Side-chain replacements in a minibinder against a putative ATP-dependent zinc protease domain-containing protein from Planctomycetota

Target sequence: MPSIKTWSLIAAMLLLGAAARTSLLSYASGEPAVLGETAVITEVNSGVEFTARVDTGAAVSSIHVEPQDVVIEDESPKPDENIDKRVLLKLENHEGEEAWVETRIEDYVEVRNAERAEHRYRVKLPLQCGEVQKFAMVNLNDRSTMTFRLLLGRDFLRDDFIVDVARSGPQPL

Starting binder, 83 residues: QSEEEEEAVNKALAALAKKFARVLSKLLAVDKKIKAVKEAIEEKKKAGESSGEDEEELAELNAESESLKKEWQAIMKKRRELQ

Folding the sequences together gives this model.
């Protein structure tokens, strides 16, 4: 059994460690950031900045790309055959800032409609919001008629953000 | 011998990277021209003016854009062959 002197040193070390750890966590990655209905997001590879819609009802994020601006290496008409291929895609924010990025097709989803099945490829993009930088799994979707060119789903929000529905946030110009 | 082969592959990959950067730069430049020409076509249509020359230019720019996209695909094929 440790002596009283040894126990006191252990307790002092634990108290100092806990205080230092709490202080560092508060600065580096402690408490989740609070978002409102929108957030300013930078796509890290291109530097393109979005005013994004924050959507806790969506499992995954979605980003605007026009269909002709999704270019797949050695493209197959069967979407499952394009998984893992390199894709070149043009990111465009609401202000018309554009950049081409190259990434990998992670998977695809089918979208039901009355006349035909459509496919949306998904890619991982490094997104930054304030001090948080993480990959988001994004659907490639034509959002040209939508207010927001980037929608943040639970995959991005989880663990790093709390959403305050009373907070509006920035708006696209 | 092994060092010589590695150096040759690295040199070829560097050349492909430069070509890739050039293709992206040209794609952005073509995209800006396409946007400007589409705006000119819309303006002329609203004014009741002929837009035929602009529509020919747009077709040429779209063909250039498609050619650049195919050039990227060829770069990717060469990169796969080196790796």
């Amino acid at each position: 059994m440790p002596s009283i002197k040894t126990w006191s040193l252990i307790a002092a070390m634990l108290l100092l460690g806990a205080a230092a750890r709490t202080s560092l966590l508060s600065y580096a990655s402690g408490e989740p950031a609070v978002l409102g209905e929108t957030a300013v997001i930078t796509e890290v590879n291109s530097g393109v900045e979005f005013t994004a819609r924050v959507d806790t009802g969506a499992a995954v994020s979605s980003i605007h790309v026009e269909p002709q601006d999704v270019v797949i290496e050695d493209e197959s008409p069967k979407p499952d055959e394009n998984i893992d291929k390199r894709v070149l895609l043009k990111l465009e924010n609401h202000e018309g800032e554009e950049a081409w990025v190259e990434t990998r097709i992670e998977d695809y989803v089918e979208v039901r409609n009355a006349e035909r099945a459509e496919h949306r490829y998904r890619v991982k993009l490094p997104l930054q919001c304030g001090e948080v930088q993480k990959f988001a799994m994004v659907n490639l979707n034509d959002r040209s008629t939508m207010t927001f060119r980037l929608l943040l789903g639970r995959d991005f929000l989880r663990d790093d953000f709390i959403v305050d529905v009373a907070r509006s946030g920035p708006q696209p110009l | 011998q092994s060092e010589e082969e590695e150096e040759a592959v690295n040199k070829a990959l560097a050349a492909l990277a430069k070509k890739f950067a050039r293709v992206l730069s040209k794609l952005l430049a073509v995209d800006k021209k396409i946007k400007a020409v589409k705006e000119a076509i819309e303006e002329k249509k609203k004014a009741g003016e002929s837009s035929g020359e602009d529509e020919e230019e747009l077709a040429e720019l779209n063909a250039e854009s498609e050619s650049l996209k195919k050039e990227w695909q060829a770069i990717m094929k060469k990169r796969r062959e080196l790796q």

The site lay on target strands carrying V71, I72, R86 to L88, K90, E92 and G96 to E102, plus neighbouring loops. It combined a hydrophobic patch (V71, L88, W100) with a largely acidic rim. From the binder's first helix, F20 rested on target E102, L24 and L27 on W100, and L28 on E98. From the second, K69 reached target V71 and W100, and W72 spanned the strands. All structures and changes in binding described here were computed, and none was checked by experiment. Each variant was made from, and compared with, the best design so far, called the incumbent.

1. W72→E + R79→M was expected to be a far weaker binder than the starting design. No reliable pose emerged. Binder W72 had covered target V71 to E73, R86 to L88 and E102, while R79 had formed a salt bridge with E102. Trading a broad ring for a carboxylate beside acidic residues was probably costly, although the two replacements were not separated.

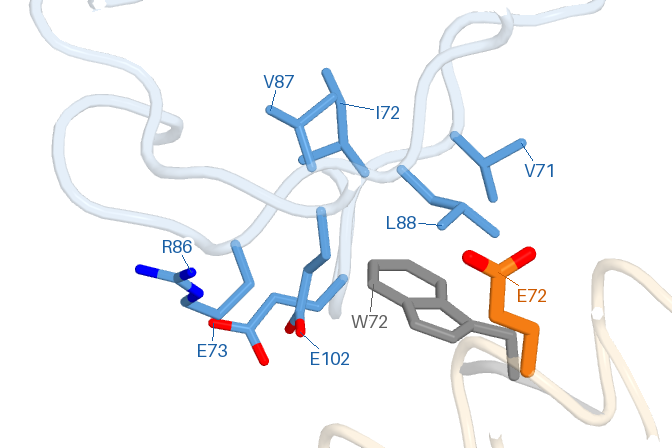
Binder W72→E laid onto the earlier pose near target V71, L88 and E102, with the old side chain gray, the new one orange and target residues blue. Only one of the repeated predictions is pictured each time, with dashes for its possible hydrogen bonds; the text follows the consensus of the predictions, so the two can differ.

2. F20→M + K69→F gave what was expected to be a much weaker binder. Its placement was uncertain. Binder F20 had lain against target E102. K69 had used its aliphatic stem on target V71 and W100 and its amine on D69 and the Q68 backbone. Phenylalanine cannot supply those polar contacts, which may explain part of the loss.

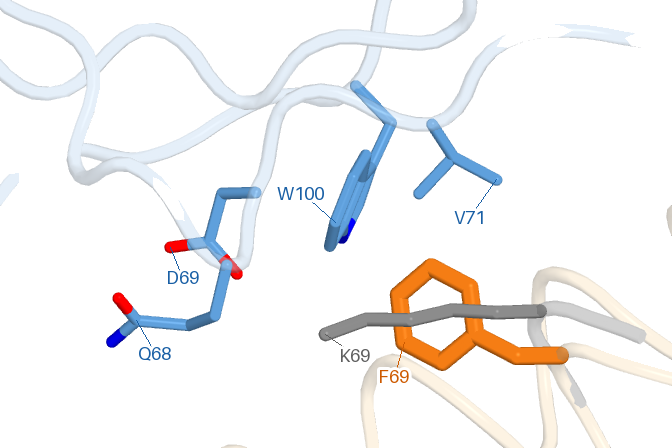
Binder K69→F laid onto the earlier pose, with target Q68, D69, V71 and W100.

3. With L28→N + D31→A, a stronger binder was expected, and both replacements were carried forward. Binder N28 left the leucine's contact with target E98 to lie against W100 and hydrogen-bond to its backbone. D31 had bonded to target K90 and W100 but sat close to the like charge of E98, whereas alanine only grazed the surface. The new backbone bond and relief of repulsion plausibly outweighed the losses, which included the salt bridge from binder K35 to target E98.

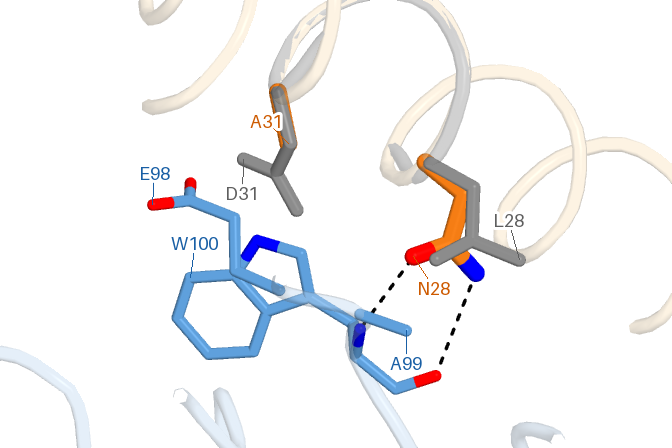
Binder D31→A and L28→N near target E98, A99 and W100, with the old binder laid onto the new pose.

4. K69→N + Q73→N was expected to be a weaker binder than the new incumbent. Binder N69 still touched target V71 but no longer reached W100. At binder position 73, asparagine kept a hydrogen bond to the target D74 backbone and lost the one to I72. Both side chains were shorter, so lost reach was a likely cause.

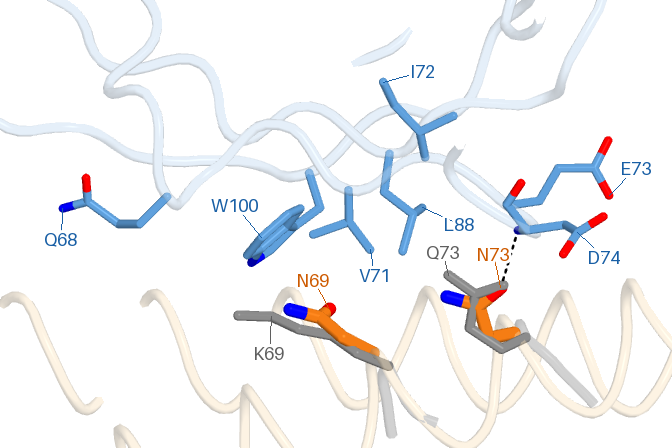
Binder Q73→N and K69→N, with target V71, I72, D74 and W100 among the residues drawn.

5. L24→H + I34→R produced a variant expected to be a stronger binder, and it became the incumbent. Binder H24 retained the packing against target W100 and added a hydrogen bond to its backbone. I34 had made no lasting contact, but arginine reached target E98 for a salt bridge, despite the nearby positive K90. Binder L27 also picked up target L88. Either replacement could have supplied the gain.

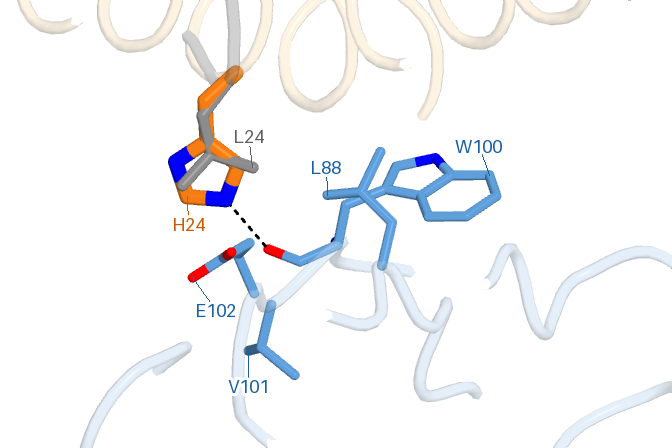
Binder L24→H beside target L88, W100, V101 and E102.

6. N62→D + W72→Y was expected to be about as strong a binder as the incumbent, which stayed. Binder position 62 made no lasting target contact with either residue. Y72 covered less than tryptophan, but held target V71, L88 and E102 and hydrogen-bonded to E102. A smaller aromatic ring apparently sufficed, perhaps helped by that bond.

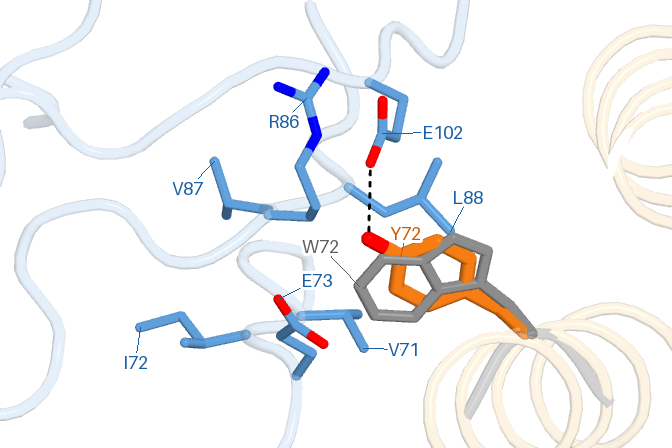
Binder W72→Y against target V71 to E73, R86 to L88 and E102.

7. For L27→E + R34→L, the expectation was a far weaker binder. Binder E27 still touched target W100 but lost L88, and put a charge on the hydrophobic patch. L34 scarcely reached target E98 and could form no salt bridge, and binder K38 lost its own with target E92. Both the packing and the charge pairing probably suffered.

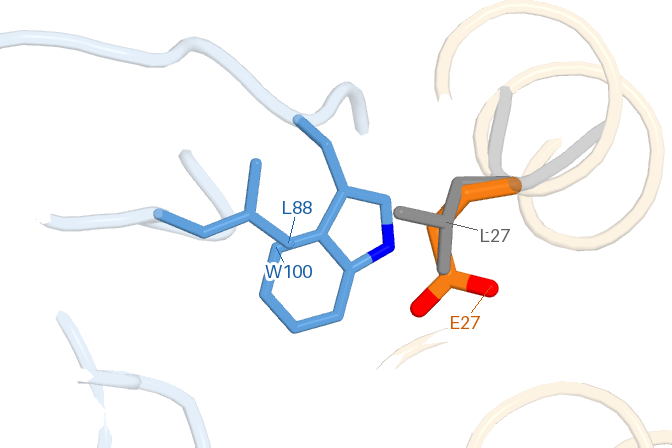
Binder L27→E beside target L88 and W100.

8. R34→E + Q73→D was expected to be a much weaker binder. Binder E34 paired with target K90 but faced the like charge of E98, reversing arginine's situation. D73 hydrogen-bonded to the target D74 backbone instead of I72. The binder's L27 also lost target L88, and its K38 lost E92. Extra negative charge seemed ill suited to this acidic rim, even with a lysine available as a partner.

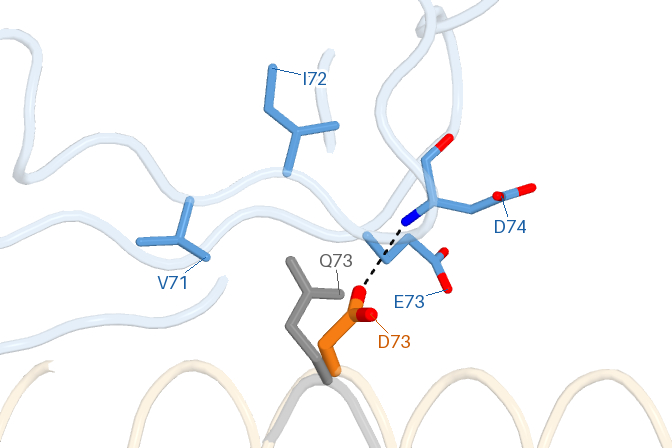
Binder Q73→D near target V71, I72, E73 and D74.

9. K35→V + Q73→R left the expected binding strength essentially unchanged and was not kept. Binder V35 lay against target E98, where lysine had reached G96 and E97. R73 gave up the hydrogen bond to the target I72 backbone and only brushed the strand, suggesting that this bond was dispensable.

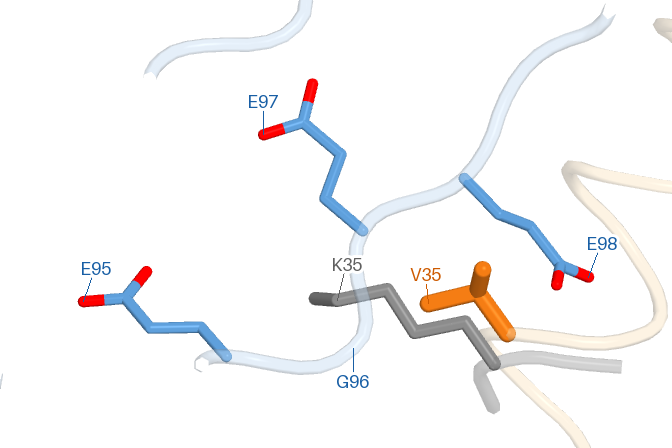
Binder K35→V beside target E95 to E98.

10. A far weaker binder was expected from N28→K + R34→L. Binder K28 made no lasting contact, and H24 also lost its hold on target W100, so neither bonded to that backbone any longer. L34 again gave up the salt bridge to target E98, and binder K38 the one to E92. Adding positive charge at position 28 did not compensate, which suggested that placement mattered as well as charge.

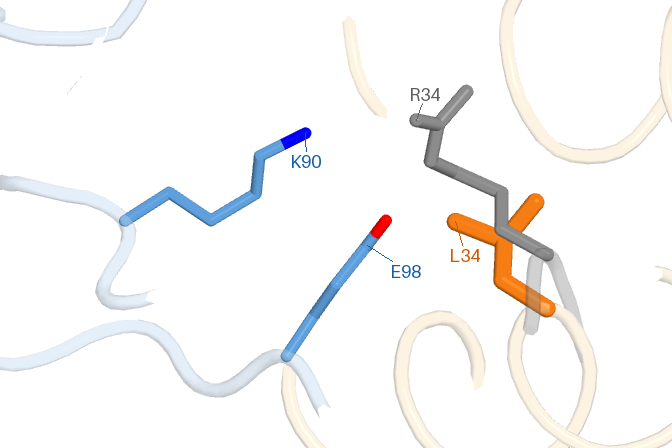
Binder R34→L near target K90 and E98.

11. E3→P + K35→V was expected to be neither a stronger nor a weaker binder, and the incumbent remained. Binder position 3, near the start of the first helix, had no lasting target contact before or after. V35 again rested on target E98 in place of G96 and E97, supporting the view that lysine was not required there.

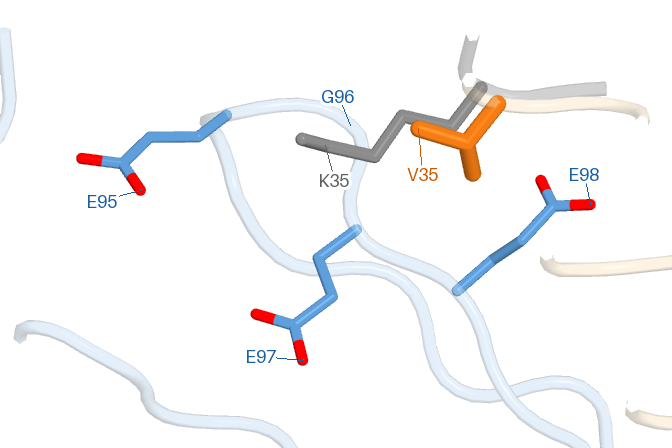
Binder K35→V with target E95, G96, E97 and E98.

12. With E39→H + Q73→H, expected binding stayed about level, so neither replacement was retained. Binder E39 had only skimmed target E95, and histidine made no lasting contact. H73 exchanged the backbone bond to target I72 for packing on V71, while binder K35 gained a salt bridge with target E97. These peripheral contacts appeared to trade at little cost.

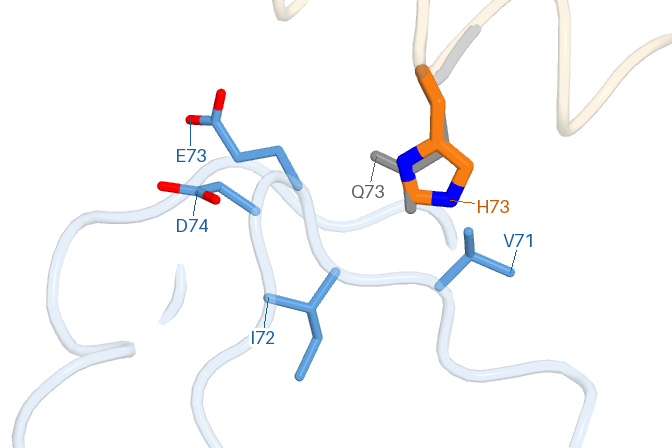
Binder Q73→H beside target V71 to D74.

13. F20→V + L27→E was expected to be a far weaker binder. The variant could not be placed with confidence. Binder F20 had rested on target E102, and L27 on L88 and W100. Glutamate on that hydrophobic patch was again a suspect, though the shorter side chain at position 20 may have contributed.

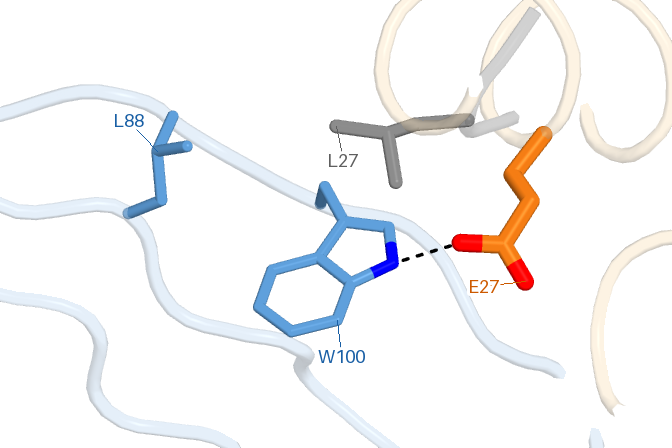
Binder L27→E with target L88 and W100.

14. K69→D + Q73→S yielded what was expected to be a much weaker binder. No dependable pose was found. In this incumbent, binder K69 contacted target Q68, V71 and W100 and formed a salt bridge with D69, where aspartate would bring a like charge. Since binder Q73 had lost its bond to target I72 harmlessly in other variants, the lysine replacement was the likelier cause.

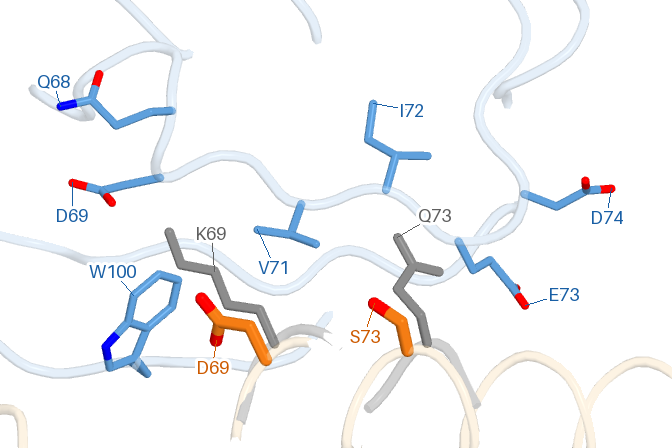
Binder K69→D and Q73→S laid onto the earlier pose, near target Q68, D69, V71, I72 and W100.

15. H24→L + R79→W was expected to be a binder of similar strength and did not displace the incumbent. The pose shifted. Binder L24 packed against target W100 without the backbone bond, and N28 gained contact with A99. R79 had only grazed target R86, and tryptophan only grazed target W7. This hinted that R34 mattered more than H24 in variant 5, although the shift and the second replacement blurred the comparison.

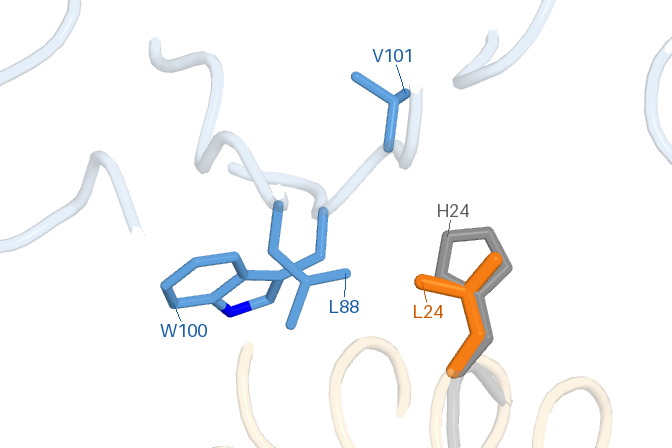
Binder H24→L near target L88, W100 and V101, with the old binder laid onto the new pose.

16. From F20→I + N28→I, a weaker binder was expected. Binder I20 hardly reached target E102. I28 made only glancing contact with target W100, and its side chain could not bond to the backbone. Binder H24 also left W100 for E102. As in variant 10, replacing N28 coincided with H24 letting go, so the asparagine may have helped seat this stretch of helix.

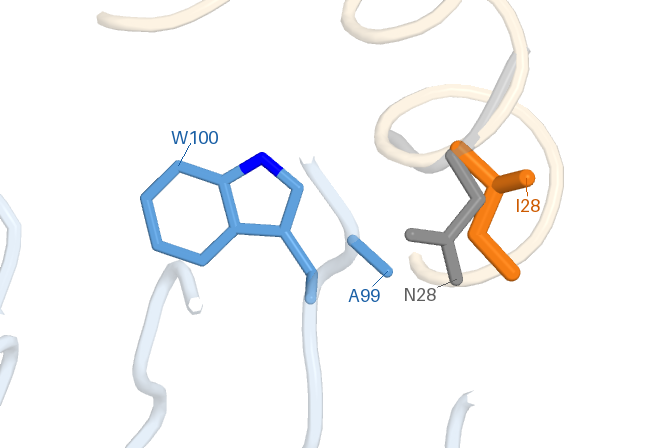
Binder N28→I beside target A99 and W100.

The best design overall was variant 5, carrying L24→H + L28→N + D31→A + I34→R. It had a confidently modelled interface and was expected to be a far stronger binder than the start.

Final binder: QSEEEEEAVNKALAALAKKFARVHSKLNAVAKKRKAVKEAIEEKKKAGESSGEDEEELAELNAESESLKKEWQAIMKKRRELQ

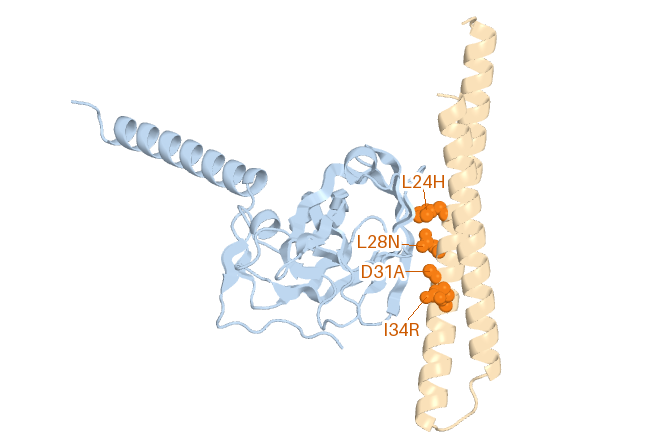
The final complex, with the target pale blue, the binder pale orange and the side chains that differ from the start as orange spheres.

The predictions favored a binder that covered the target's hydrophobic patch and met its acidic rim with well-placed positive charge, though every replacement was tested as part of a pair. On the first helix, that meant leucine at 27 against target L88 and W100, asparagine at 28 bonding to the W100 backbone, a small neutral residue at 31, and arginine at 34 reaching E98. Histidine or leucine served at 24, and phenylalanine was best left at 20, against target E102. On the second helix, the predictions favored lysine at 69, lying across target V71 and W100 toward D69, and tryptophan or tyrosine at 72.

Binder positions 3, 35, 39, 62 and 79 tolerated some change, as did 73 with arginine or histidine. The predictions argued against acidic residues at binder positions 27, 34, 69 and 72, and possibly 73, and against giving up F20, N28, R34 or K69.